Designing an antibody against YqfC

The binder covers a patch of strands and loops on YqfC, a protein from Bacillota, where acidic and basic side chains lie beside a few hydrophobic ones. Every structure and outcome here is computed, so statements about binding are a model's predictions and not measurements.

Target sequence: MPSLKNLIGAVVDLPRDLVLNLPRITLVGDLQLVIENHRGIEDFDGSYVRIALERGTLVINGDDLTLRSIHADEIVVDGSIKALLFEEDANDR

Starting antibody Fv: VH: QVQLQQSGAELMKPGASVKISCKATGYISKRNSSEWVKQRPGHGLEWIGEIFFRTGRIHYNEKFKGKATFTADKSSNTAYMQLSSLTSEDSAVYYCARKVFEDGYAKYYWGQGTSVTVSS VL: DIKMTQSPSSMYASLGERVTITCKASQDILNFLNWFQQKPGKSPKTLIYRADNLGDGVPSRFSGSGSGQDYSLTISSLEYEDMGIYYCLQHLIQPATFGSGTKLEIK

In silico complex, binder last:
Amino acid sequence: MPSLKNLIGAVVDLPRDLVLNLPRITLVGDLQLVIENHRGIEDFDGSYVRIALERGTLVINGDDLTLRSIHADEIVVDGSIKALLFEEDANDR
Amino acid sequence: QVQLQQSGAELMKPGASVKISCKATGYISKRNSSEWVKQRPGHGLEWIGEIFFRTGRIHYNEKFKGKATFTADKSSNTAYMQLSSLTSEDSAVYYCARKVFEDGYAKYYWGQGTSVTVSS
Amino acid sequence: DIKMTQSPSSMYASLGERVTITCKASQDILNFLNWFQQKPGKSPKTLIYRADNLGDGVPSRFSGSGSGQDYSLTISSLEYEDMGIYYCLQHLIQPATFGSGTKLEIK
């Protein structure tokens, strides 16, 4: 099967996050976050993770945060997740 | 192309403080940090820490806490490292590196180095 | 701290030979591994970022590979300009840590 990106030019009902390059974020309670369509890790420590997005940054605040895995298609963050914040690129300058 | 220019060599007396600058020119993505590295002959490269321009967050290697202090000036695109209470063990070449997030990856650009010599 | 064990500490190789330098991390560093080249009296130059991505302006004879704890830098056909000291750096877990370096000389 061709990748979902190779189907963008077709008139099909594709997931919005794949067509618009939006992040797909899945929480397993407050213990794990999985993010797809990410643009990498900017910064992190045990209480703070910043994940680059196509537009802006996802900020994760919590305790005992660790990176379980990082792949081209997903990042997995474990720990006690307290807050998620989307920051705009315009505020980064 | 990002280019980094560090301040010039410093000859210092024991007990003094020195402040090293690192100015970046050229286009830099807003997602960047300035990292600092110490190199002495026979000791390889040691990471001192980093400062993020956007957030102001700072990470120090525990070995250098109390020795090094980072600041940054967004308007001039310049990072600073101050070394305090200088001793002969602080004599080294200090590099700044700009870690720039481009195309989904962290890329490193290096300054030319600043030699600090602490007289005995 | 993550210990980076770099091998060999020094080596001699002939022009045109394939050269491989390795780094082993004391734990999984999730490909947060850079390779740098440093010539005498010069600042480091980035060769490889994120384990296997070629740096801007770096000759294609350089390549990186590996995952988890085990990483390699390869020069497919050694040239005189490749002499110098090569370092790996993990930057996943603070403090970021360098390997001890590999001095590469032409025989």
């Amino acid at each position: 099967m061709p990748s979902l990106k190779n189907l963008i030019g077709a008139v099909v009902d594709l997931p919005r996050d794949l067509v618009l390059n939006l992040p797909r974020i899945t929480l397993v309670g407050d213990l794990q976050l999985v993010i797809e369509n990410h643009r990498g890790i900017e910064d992190f420590d045990g209480s703070y993770v910043r994940i680059a997005l196509e537009r802006g940054t996802l900020v994760i605040n919590g305790d005992d945060l660790t990176l379980r895995s990082i792949h081209a298609d997903e990042i997995v963050v474990d720990g006690s997740i307290k807050a998620l914040l989307f920051e705009e690129d315009a505020n980064d300058r | 192309q990002v280019q980094l220019q560090q301040s010039g060599a410093e000859l210092m007396k024991p007990g003094a403080s020195v402040k090293i600058s690192c100015k970046a020119t050229g286009y830099i993505s807003k997602r960047n940090s300035s990292e600092w590295v110490k190199q002495r002959p026979g000791h390889g490269l040691e990471w001192i820490g980093e400062i993020f321009f956007r957030t102001g967050r700072i990470h120090y290697n525990e070995k250098f806490k109390g020795k090094a202090t980072f600041t940054a000036d967004k308007s001039s695109n310049t990072a600073y490292m101050q070394l305090s209470s200088l001793t002969s063990e602080d004599s080294a070449v200090y590099y700044c590196a700009r870690k720039v997030f481009e195309d989904g990856y962290a890329k490193y650009y290096w300054g030319q180095g600043t030699s600090v010599t602490v007289s005995s | 701290d993550i210990k980076m064990t770099q091998s060999p500490s020094s080596m001699y190789a002939s022009l045109g030979e394939r050269v491989t330098i390795t780094c082993k991390a004391s734990q999984d560093i999730l490909n947060f591994l850079n390779w740098f080249q440093q010539k005498p009296g010069k600042s480091p130059k980035t060769l490889i970022y994120r384990a296997d991505n070629l740096g801007d302006g770096v000759p294609s004879r350089f390549s990186g590979s590996g995952s988890g704890q085990d990483y390699s830098l390869t020069i497919s056909s050694l040239e005189y300009e490749d002499m110098g000291i090569y370092y790996c750096l993990q930057h996943l877990i603070q403090p970021a840590t360098f390997g001890s370096g590999t001095k590469l000389e032409i025989k």

H: and L: mark heavy and light chain residues, numbered sequentially along each chain. Residues without a prefix are the target's. Each design is compared with the parent sequence, the best one up to that point.

What does H:R31→I + H:G104→D do? In CDR-H1, H:R31 packs against E42 and A52, forms salt bridges with E42 and D89, and hydrogen bonds to T57 and the G56 backbone. H:G104, in CDR-H3, grazes R39 and G40. The pair is expected to hurt, and no reliable pose emerges. Isoleucine cannot make arginine's polar contacts, though the aspartate may share the blame.

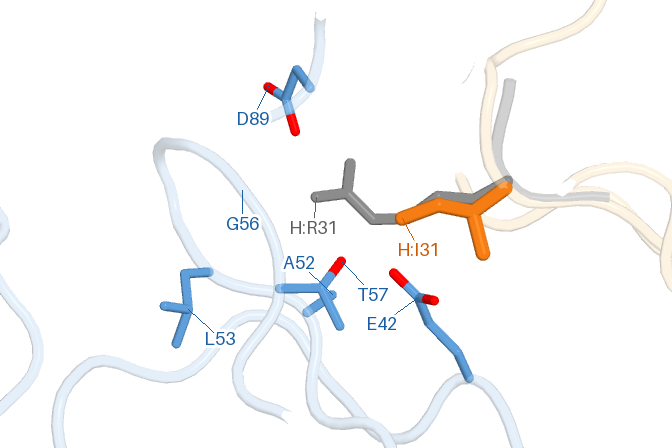
H:R31→I laid onto the parent's pose near E42, T57 and D89, with the old side chain gray, the new one orange and target residues blue. In every panel, a dashed line is a polar contact in that particular model; a bond that most other predictions lack is treated as absent in the text.

How does H:F101→M + H:G104→Y fare? H:F101, also in CDR-H3, rests on R39, G40 and A52, while H:G104 offers almost no contact. This design is predicted to bind more tightly and becomes the parent sequence. Methionine lies along G40, I41 and E42, and tyrosine covers R39, G40 and A72. Filling the space beside the glycine plausibly helps, although the two effects cannot be separated.

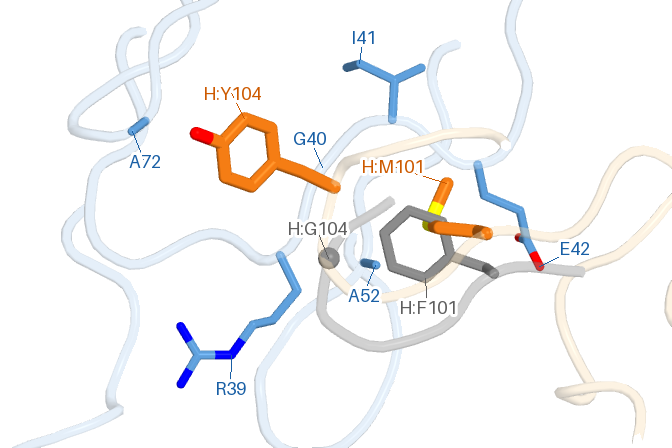
H:F101→M + H:G104→Y beside R39, G40, I41, E42 and A72.

What about H:R31→M + H:D103→Q? H:R31 still bridges E42 and D89, and H:D103 has no lasting target contact. Predicted binding is far weaker, with no dependable pose. Methionine has much of arginine's reach but no charge, a possible cause, though the glutamine could matter too.

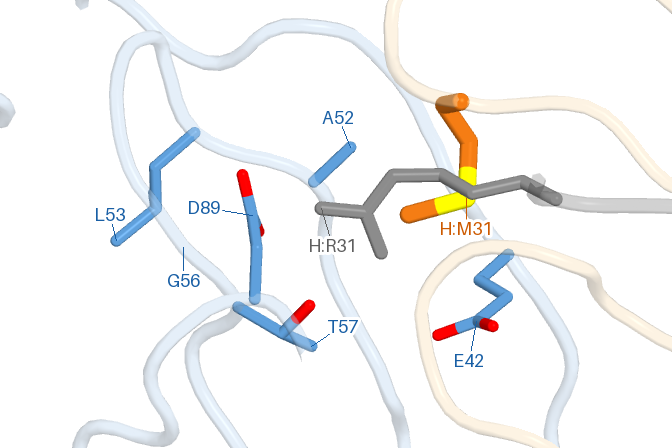
H:R31→M near E42, A52, T57 and D89.

What follows from H:K30→H + L:L92→W? In the parent sequence, H:K30 pairs with D89, and L:L92, in CDR-L3, sits against F44. The substitutions are expected to hurt badly, and the model cannot place the antibody with confidence. A mostly neutral histidine may lose the salt bridge, or tryptophan may crowd F44.

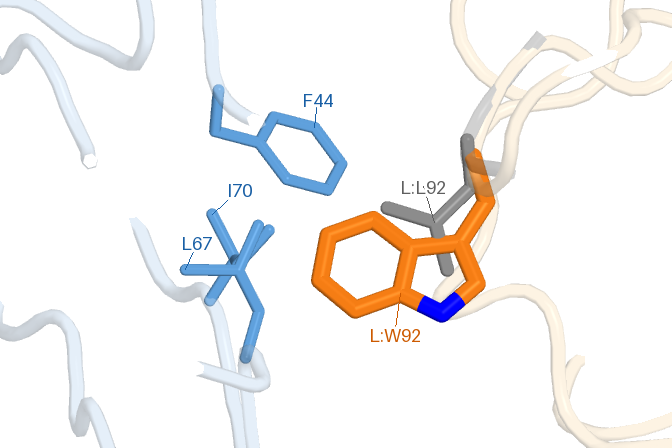
L:L92→W laid onto the parent's pose near F44, L67 and I70.

What happens with H:T55→W? This CDR-H2 threonine only brushes R50. The design is predicted to bind more weakly. Tryptophan packs against E42, D43 and R50, and nearby arginines gain salt bridges, while H:H59 loses a hydrogen bond to Y48. The contacts do not explain the decline, a reminder that more contact need not mean a better fit.

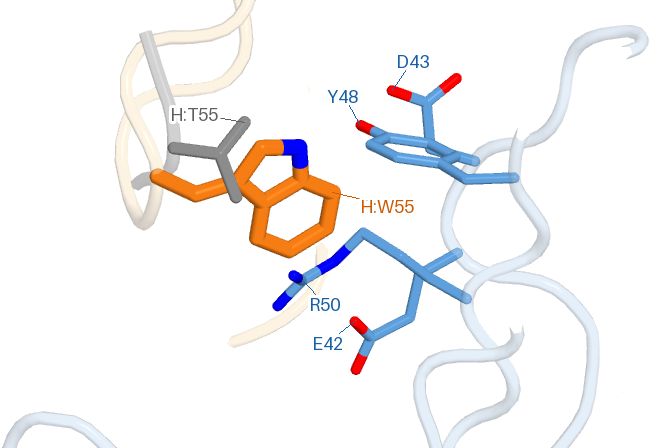
H:T55→W among E42, D43, Y48 and R50.

Where does H:F52→Y + L:Q94→K lead? H:F52, in CDR-H2, leans on D43, and L:Q94, in CDR-L3, skims D43 and F44. Together they are expected to help, and both are carried forward. Tyrosine keeps the packing and adds a hydrogen bond to the E42 backbone, while lysine forms a salt bridge with D43. Both seem suited to this acidic strand.

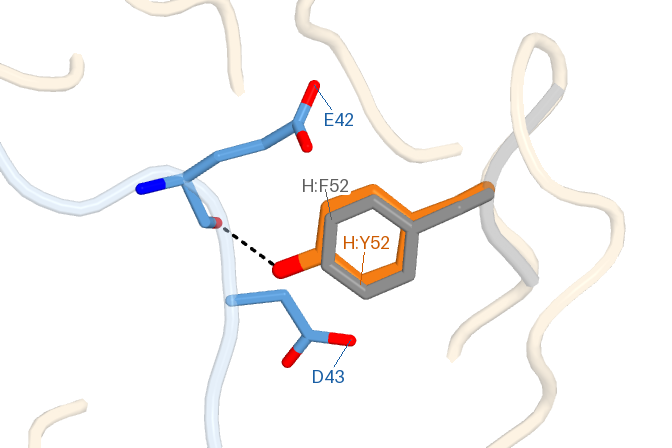
H:F52→Y beside E42 and D43.

Does L:H91→N matter? This CDR-L3 histidine makes no consistent contact with YqfC. Predicted binding tightens, so the asparagine joins the parent sequence. It makes no steady contact either, and the design loses the H:H59 hydrogen bond to D43 and the H:Y104 packing on A72. The contacts leave this gain unexplained.

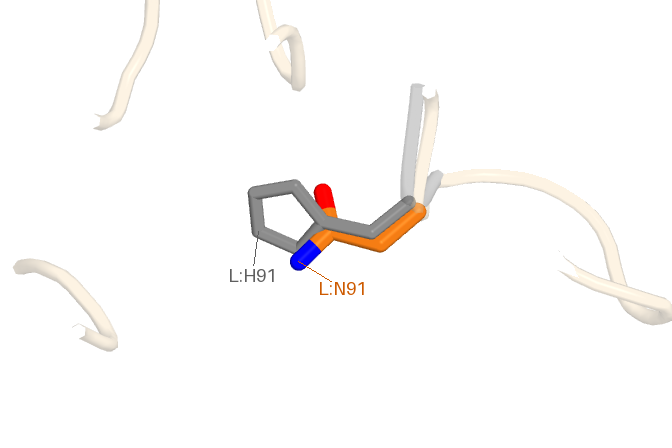
L:H91→N, with no target residue close enough to draw.

What comes of H:Y104→W + L:L30→F? H:Y104 now lies against H38 and R39, and L:L30, in CDR-L1, against L67 and I70. Predicted binding is about the same, and the parent sequence stays. Tryptophan extends to G40, H71 and A72, while phenylalanine keeps I70 and trades L67 for S69. Both sites may tolerate bulk, or their effects may cancel.

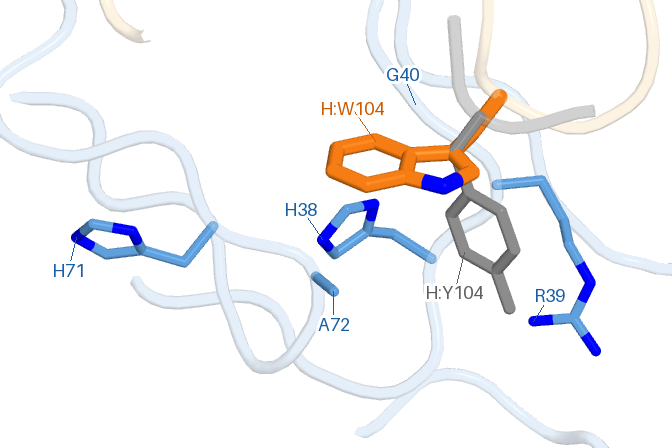
H:Y104→W against H38, R39, G40, H71 and A72.

What is the effect of H:R31→E? The arginine touches A52, forms a salt bridge with E42 and hydrogen bonds to G56 and T57. Reversing its charge is expected to hurt greatly. The pose shifts, the salt bridge and hydrogen bonds are lost, and glutamate sits close to E42. Repulsion between the two acids is a likely cause.

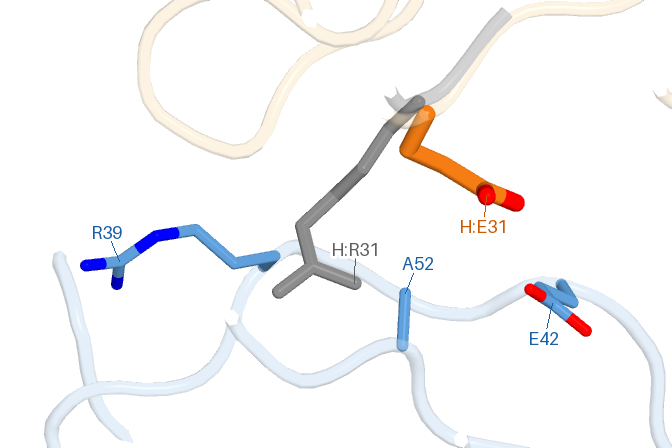
H:R31→E near R39, E42 and A52, with the old binder laid onto the new pose.

How does H:R31→Y + H:M101→F compare? H:R31 holds its polar network around E42, and H:M101 lies along G40, I41 and E42. The design is predicted to bind much more weakly. In a shifted pose, tyrosine packs on R39, A52 and L53 and hydrogen bonds to L53 and E54, while phenylalanine touches only G40. These contacts may not repay the lost arginine network, or the rigid ring may fit poorly at H:101.

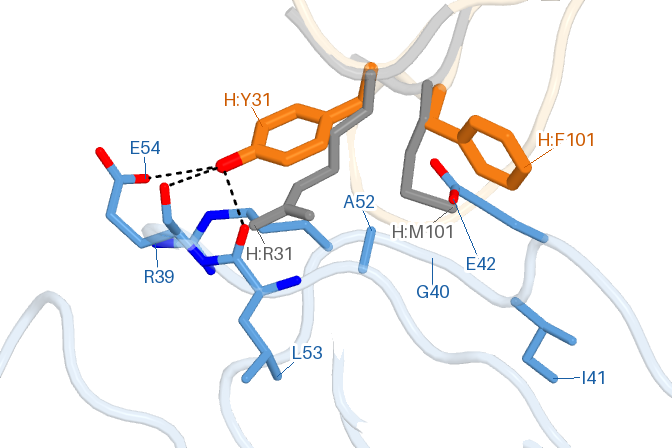
H:R31→Y + H:M101→F near R39, G40, A52, L53 and E54, with the old binder laid onto the new pose.

What does H:R57→K + H:Y104→K change? H:R57, in CDR-H2, rests on Y48, and H:Y104 on H38 and R39. Little change in binding is expected, and neither substitution is kept. H:K57 still meets Y48, while H:K104 packs on R39 and hydrogen bonds to the A72 backbone. That bond may offset the loss of the ring.

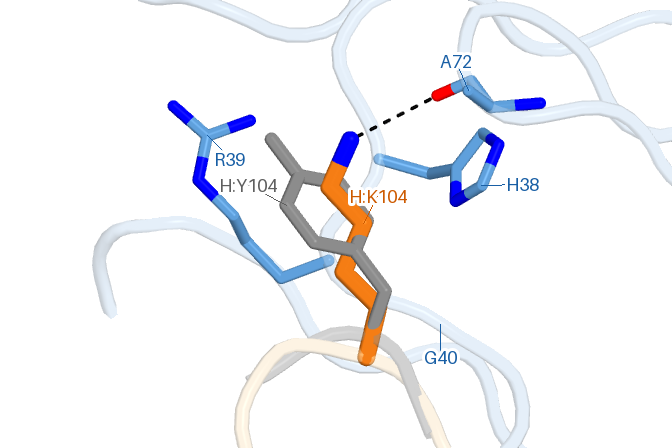
H:Y104→K near H38, R39, G40 and A72.

And H:Y52→Q + L:L92→T? H:Y52 bonds to the E42 backbone and packs on D43, while L:L92 contacts F44. Predicted binding falls sharply, and no trustworthy pose is found. Losing the aromatic ring or the leucine's hydrophobic reach could be responsible. Both larger and smaller replacements for L:L92 have fared badly, but each came with another substitution.

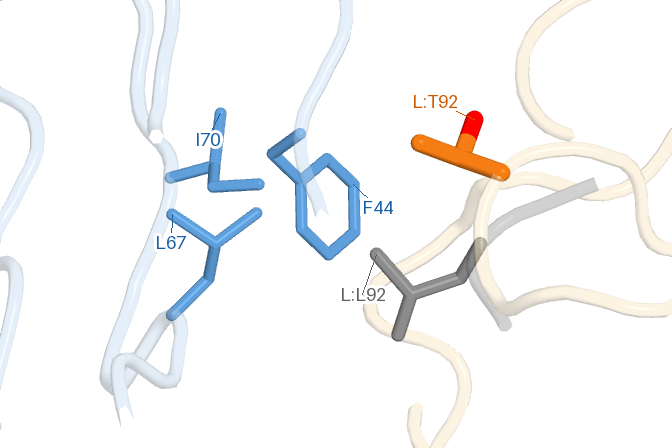
L:L92→T laid onto the parent's pose near F44, L67 and I70.

How does H:R54→D + L:F32→L turn out? H:R54, in CDR-H2, pairs with E42 but also lies near the positive R50, and L:F32, in CDR-L1, packs on I70. Binding is predicted to be roughly unchanged, so the parent sequence stands. Leucine keeps the I70 contact, and aspartate sits near E42. With opposite charges so close together on the target, either charge here may meet some repulsion.

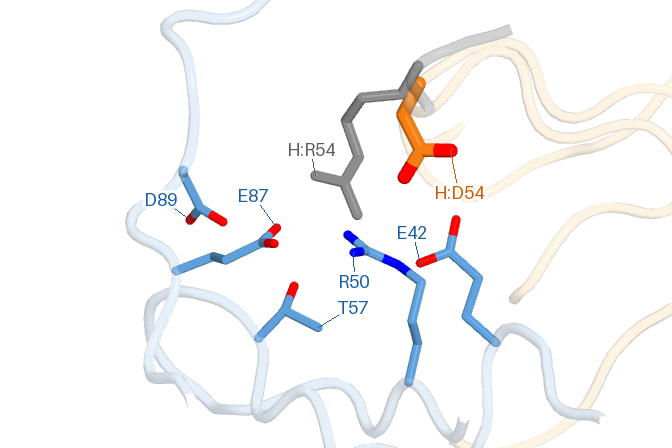
H:R54→D near E42, R50, T57 and D89.

What results from H:R31→W + H:Y105→H? H:R31 engages E42, A52, G56 and T57, whereas H:Y105, in CDR-H3, has no steady contact. The pair is expected to help and becomes the parent sequence. Tryptophan spreads over R39, A52, L53 and E54 and hydrogen bonds to the L53 backbone. H:K30 leaves D89 for the E54 backbone, and H:R54 takes over the bond to G56. The broad ring may repay the lost salt bridge, but tyrosine made similar contacts in a poor design, and H:H105 could contribute despite having no steady contact.

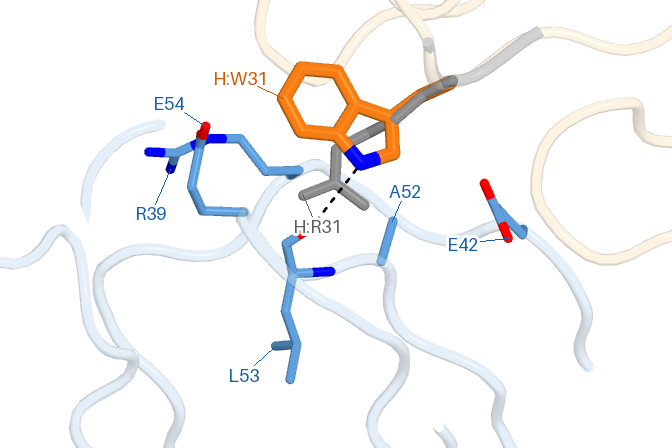
H:R31→W beside R39, A52, L53 and E54, with the old binder laid onto the new pose.

What does L:L30→K + L:R50→F bring? L:L30 packs against L67 and I70, and L:R50, in CDR-L2, hardly reaches I70. Much weaker binding is predicted. Lysine keeps I70 and bonds to the L67 backbone, and phenylalanine remains marginal. H:Y104 loses its packing on I70 and H71, and L:I93 leaves F44. A charge may suit this hydrophobic patch poorly, though either substitution could be responsible.

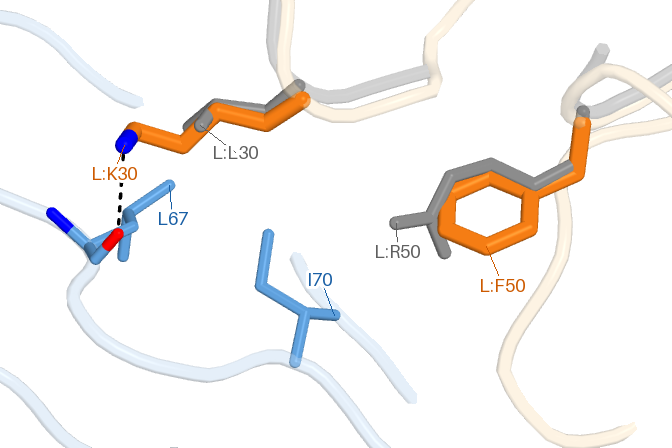
L:L30→K + L:R50→F near L67 and I70.

How about H:W31→K + H:M101→F? H:W31 covers R39, A52 and the L53–E54 loop, and H:M101 touches G40. The combination is expected to hurt considerably. The pose shifts as lysine recreates the original arginine's bonds to E42, D89, G56 and T57, displacing H:R54 from G56, and phenylalanine meets I41, E42 and A52. Those bonds may be worth less than tryptophan's packing, but both designs that restore H:F101 do badly, so it is also suspect.

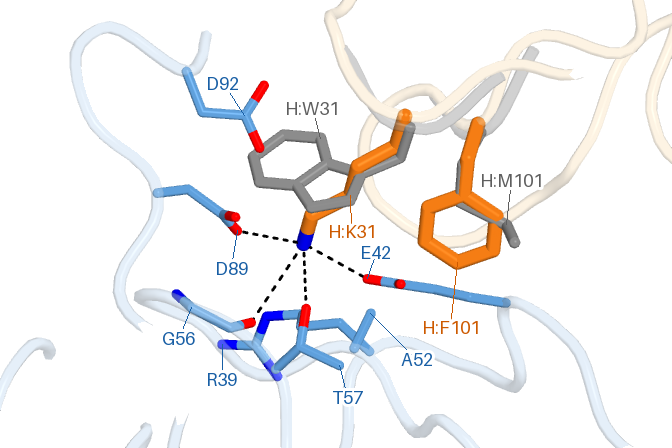
H:W31→K + H:M101→F near E42, A52, T57 and D89, with the old binder laid onto the new pose.

What does H:Y104→F do? The tyrosine now packs on H38, I70, H71 and A72 and hydrogen bonds to the A72 backbone. Without its hydroxyl, the design is predicted to bind far more weakly. Phenylalanine loses the bond and touches only H38 and A72, suggesting that the hydroxyl holds the ring in place. Tryptophan and lysine, tolerated in earlier paired designs, can also donate hydrogen bonds.

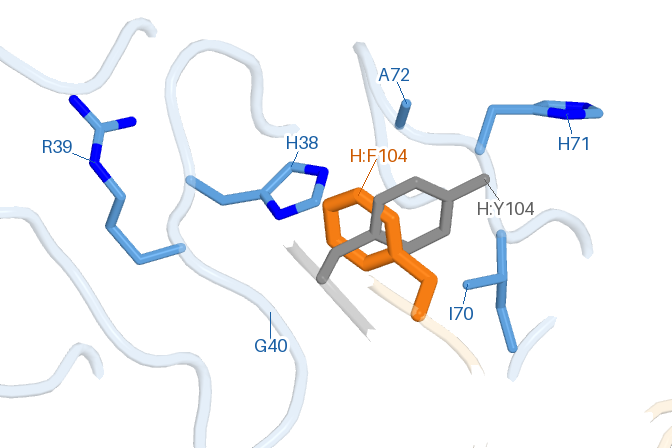
H:Y104→F near H38, I70, H71 and A72.

The best design carries H:R31→W + H:F52→Y + H:F101→M + H:G104→Y + H:Y105→H + L:H91→N + L:Q94→K. It is predicted to bind far more tightly than the starting antibody, and its modelled interface is confident.

Final sequence: VH: QVQLQQSGAELMKPGASVKISCKATGYISKWNSSEWVKQRPGHGLEWIGEIYFRTGRIHYNEKFKGKATFTADKSSNTAYMQLSSLTSEDSAVYYCARKVMEDYHAKYYWGQGTSVTVSS VL: DIKMTQSPSSMYASLGERVTITCKASQDILNFLNWFQQKPGKSPKTLIYRADNLGDGVPSRFSGSGSGQDYSLTISSLEYEDMGIYYCLQNLIKPATFGSGTKLEIK

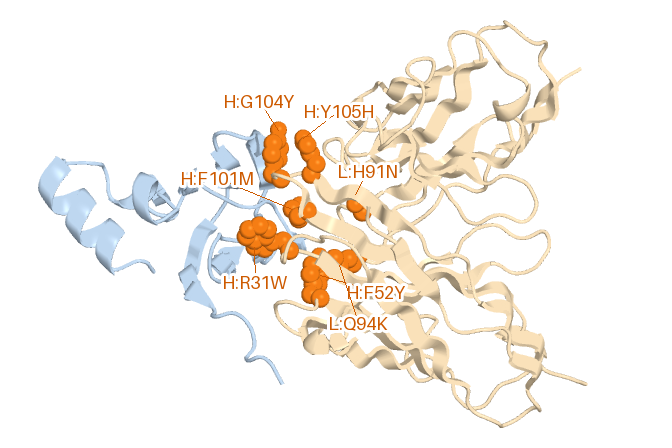
The final complex, with the target pale blue, the binder pale orange and the side chains that differ from the start as orange spheres.

The predictions favor a broad ring at H:31, specifically tryptophan, over R39, A52, L53 and E54, with methionine at H:101 beside G40. At H:104 they favor bulk with a hydrogen bond donor, such as tyrosine reaching the A72 backbone. The acidic E42 and D43 suit donors and positive charges: H:Y52, L:K94, H:R57 and H:R54, which also reaches D89 in the final pose. The hydrophobic F44, L67 and I70 suit nonpolar side chains at L:30, L:32, L:92 and L:93. Asparagine is favored at L:91 for reasons that remain unclear.

The clearest things to avoid, each tested alone, are glutamate at H:31, phenylalanine at H:104 and, less severely, tryptophan at H:55. Paired substitutions also cast doubt on aliphatic residues at H:31, phenylalanine at H:101, lysine at L:30 and replacing H:Y52 or L:L92.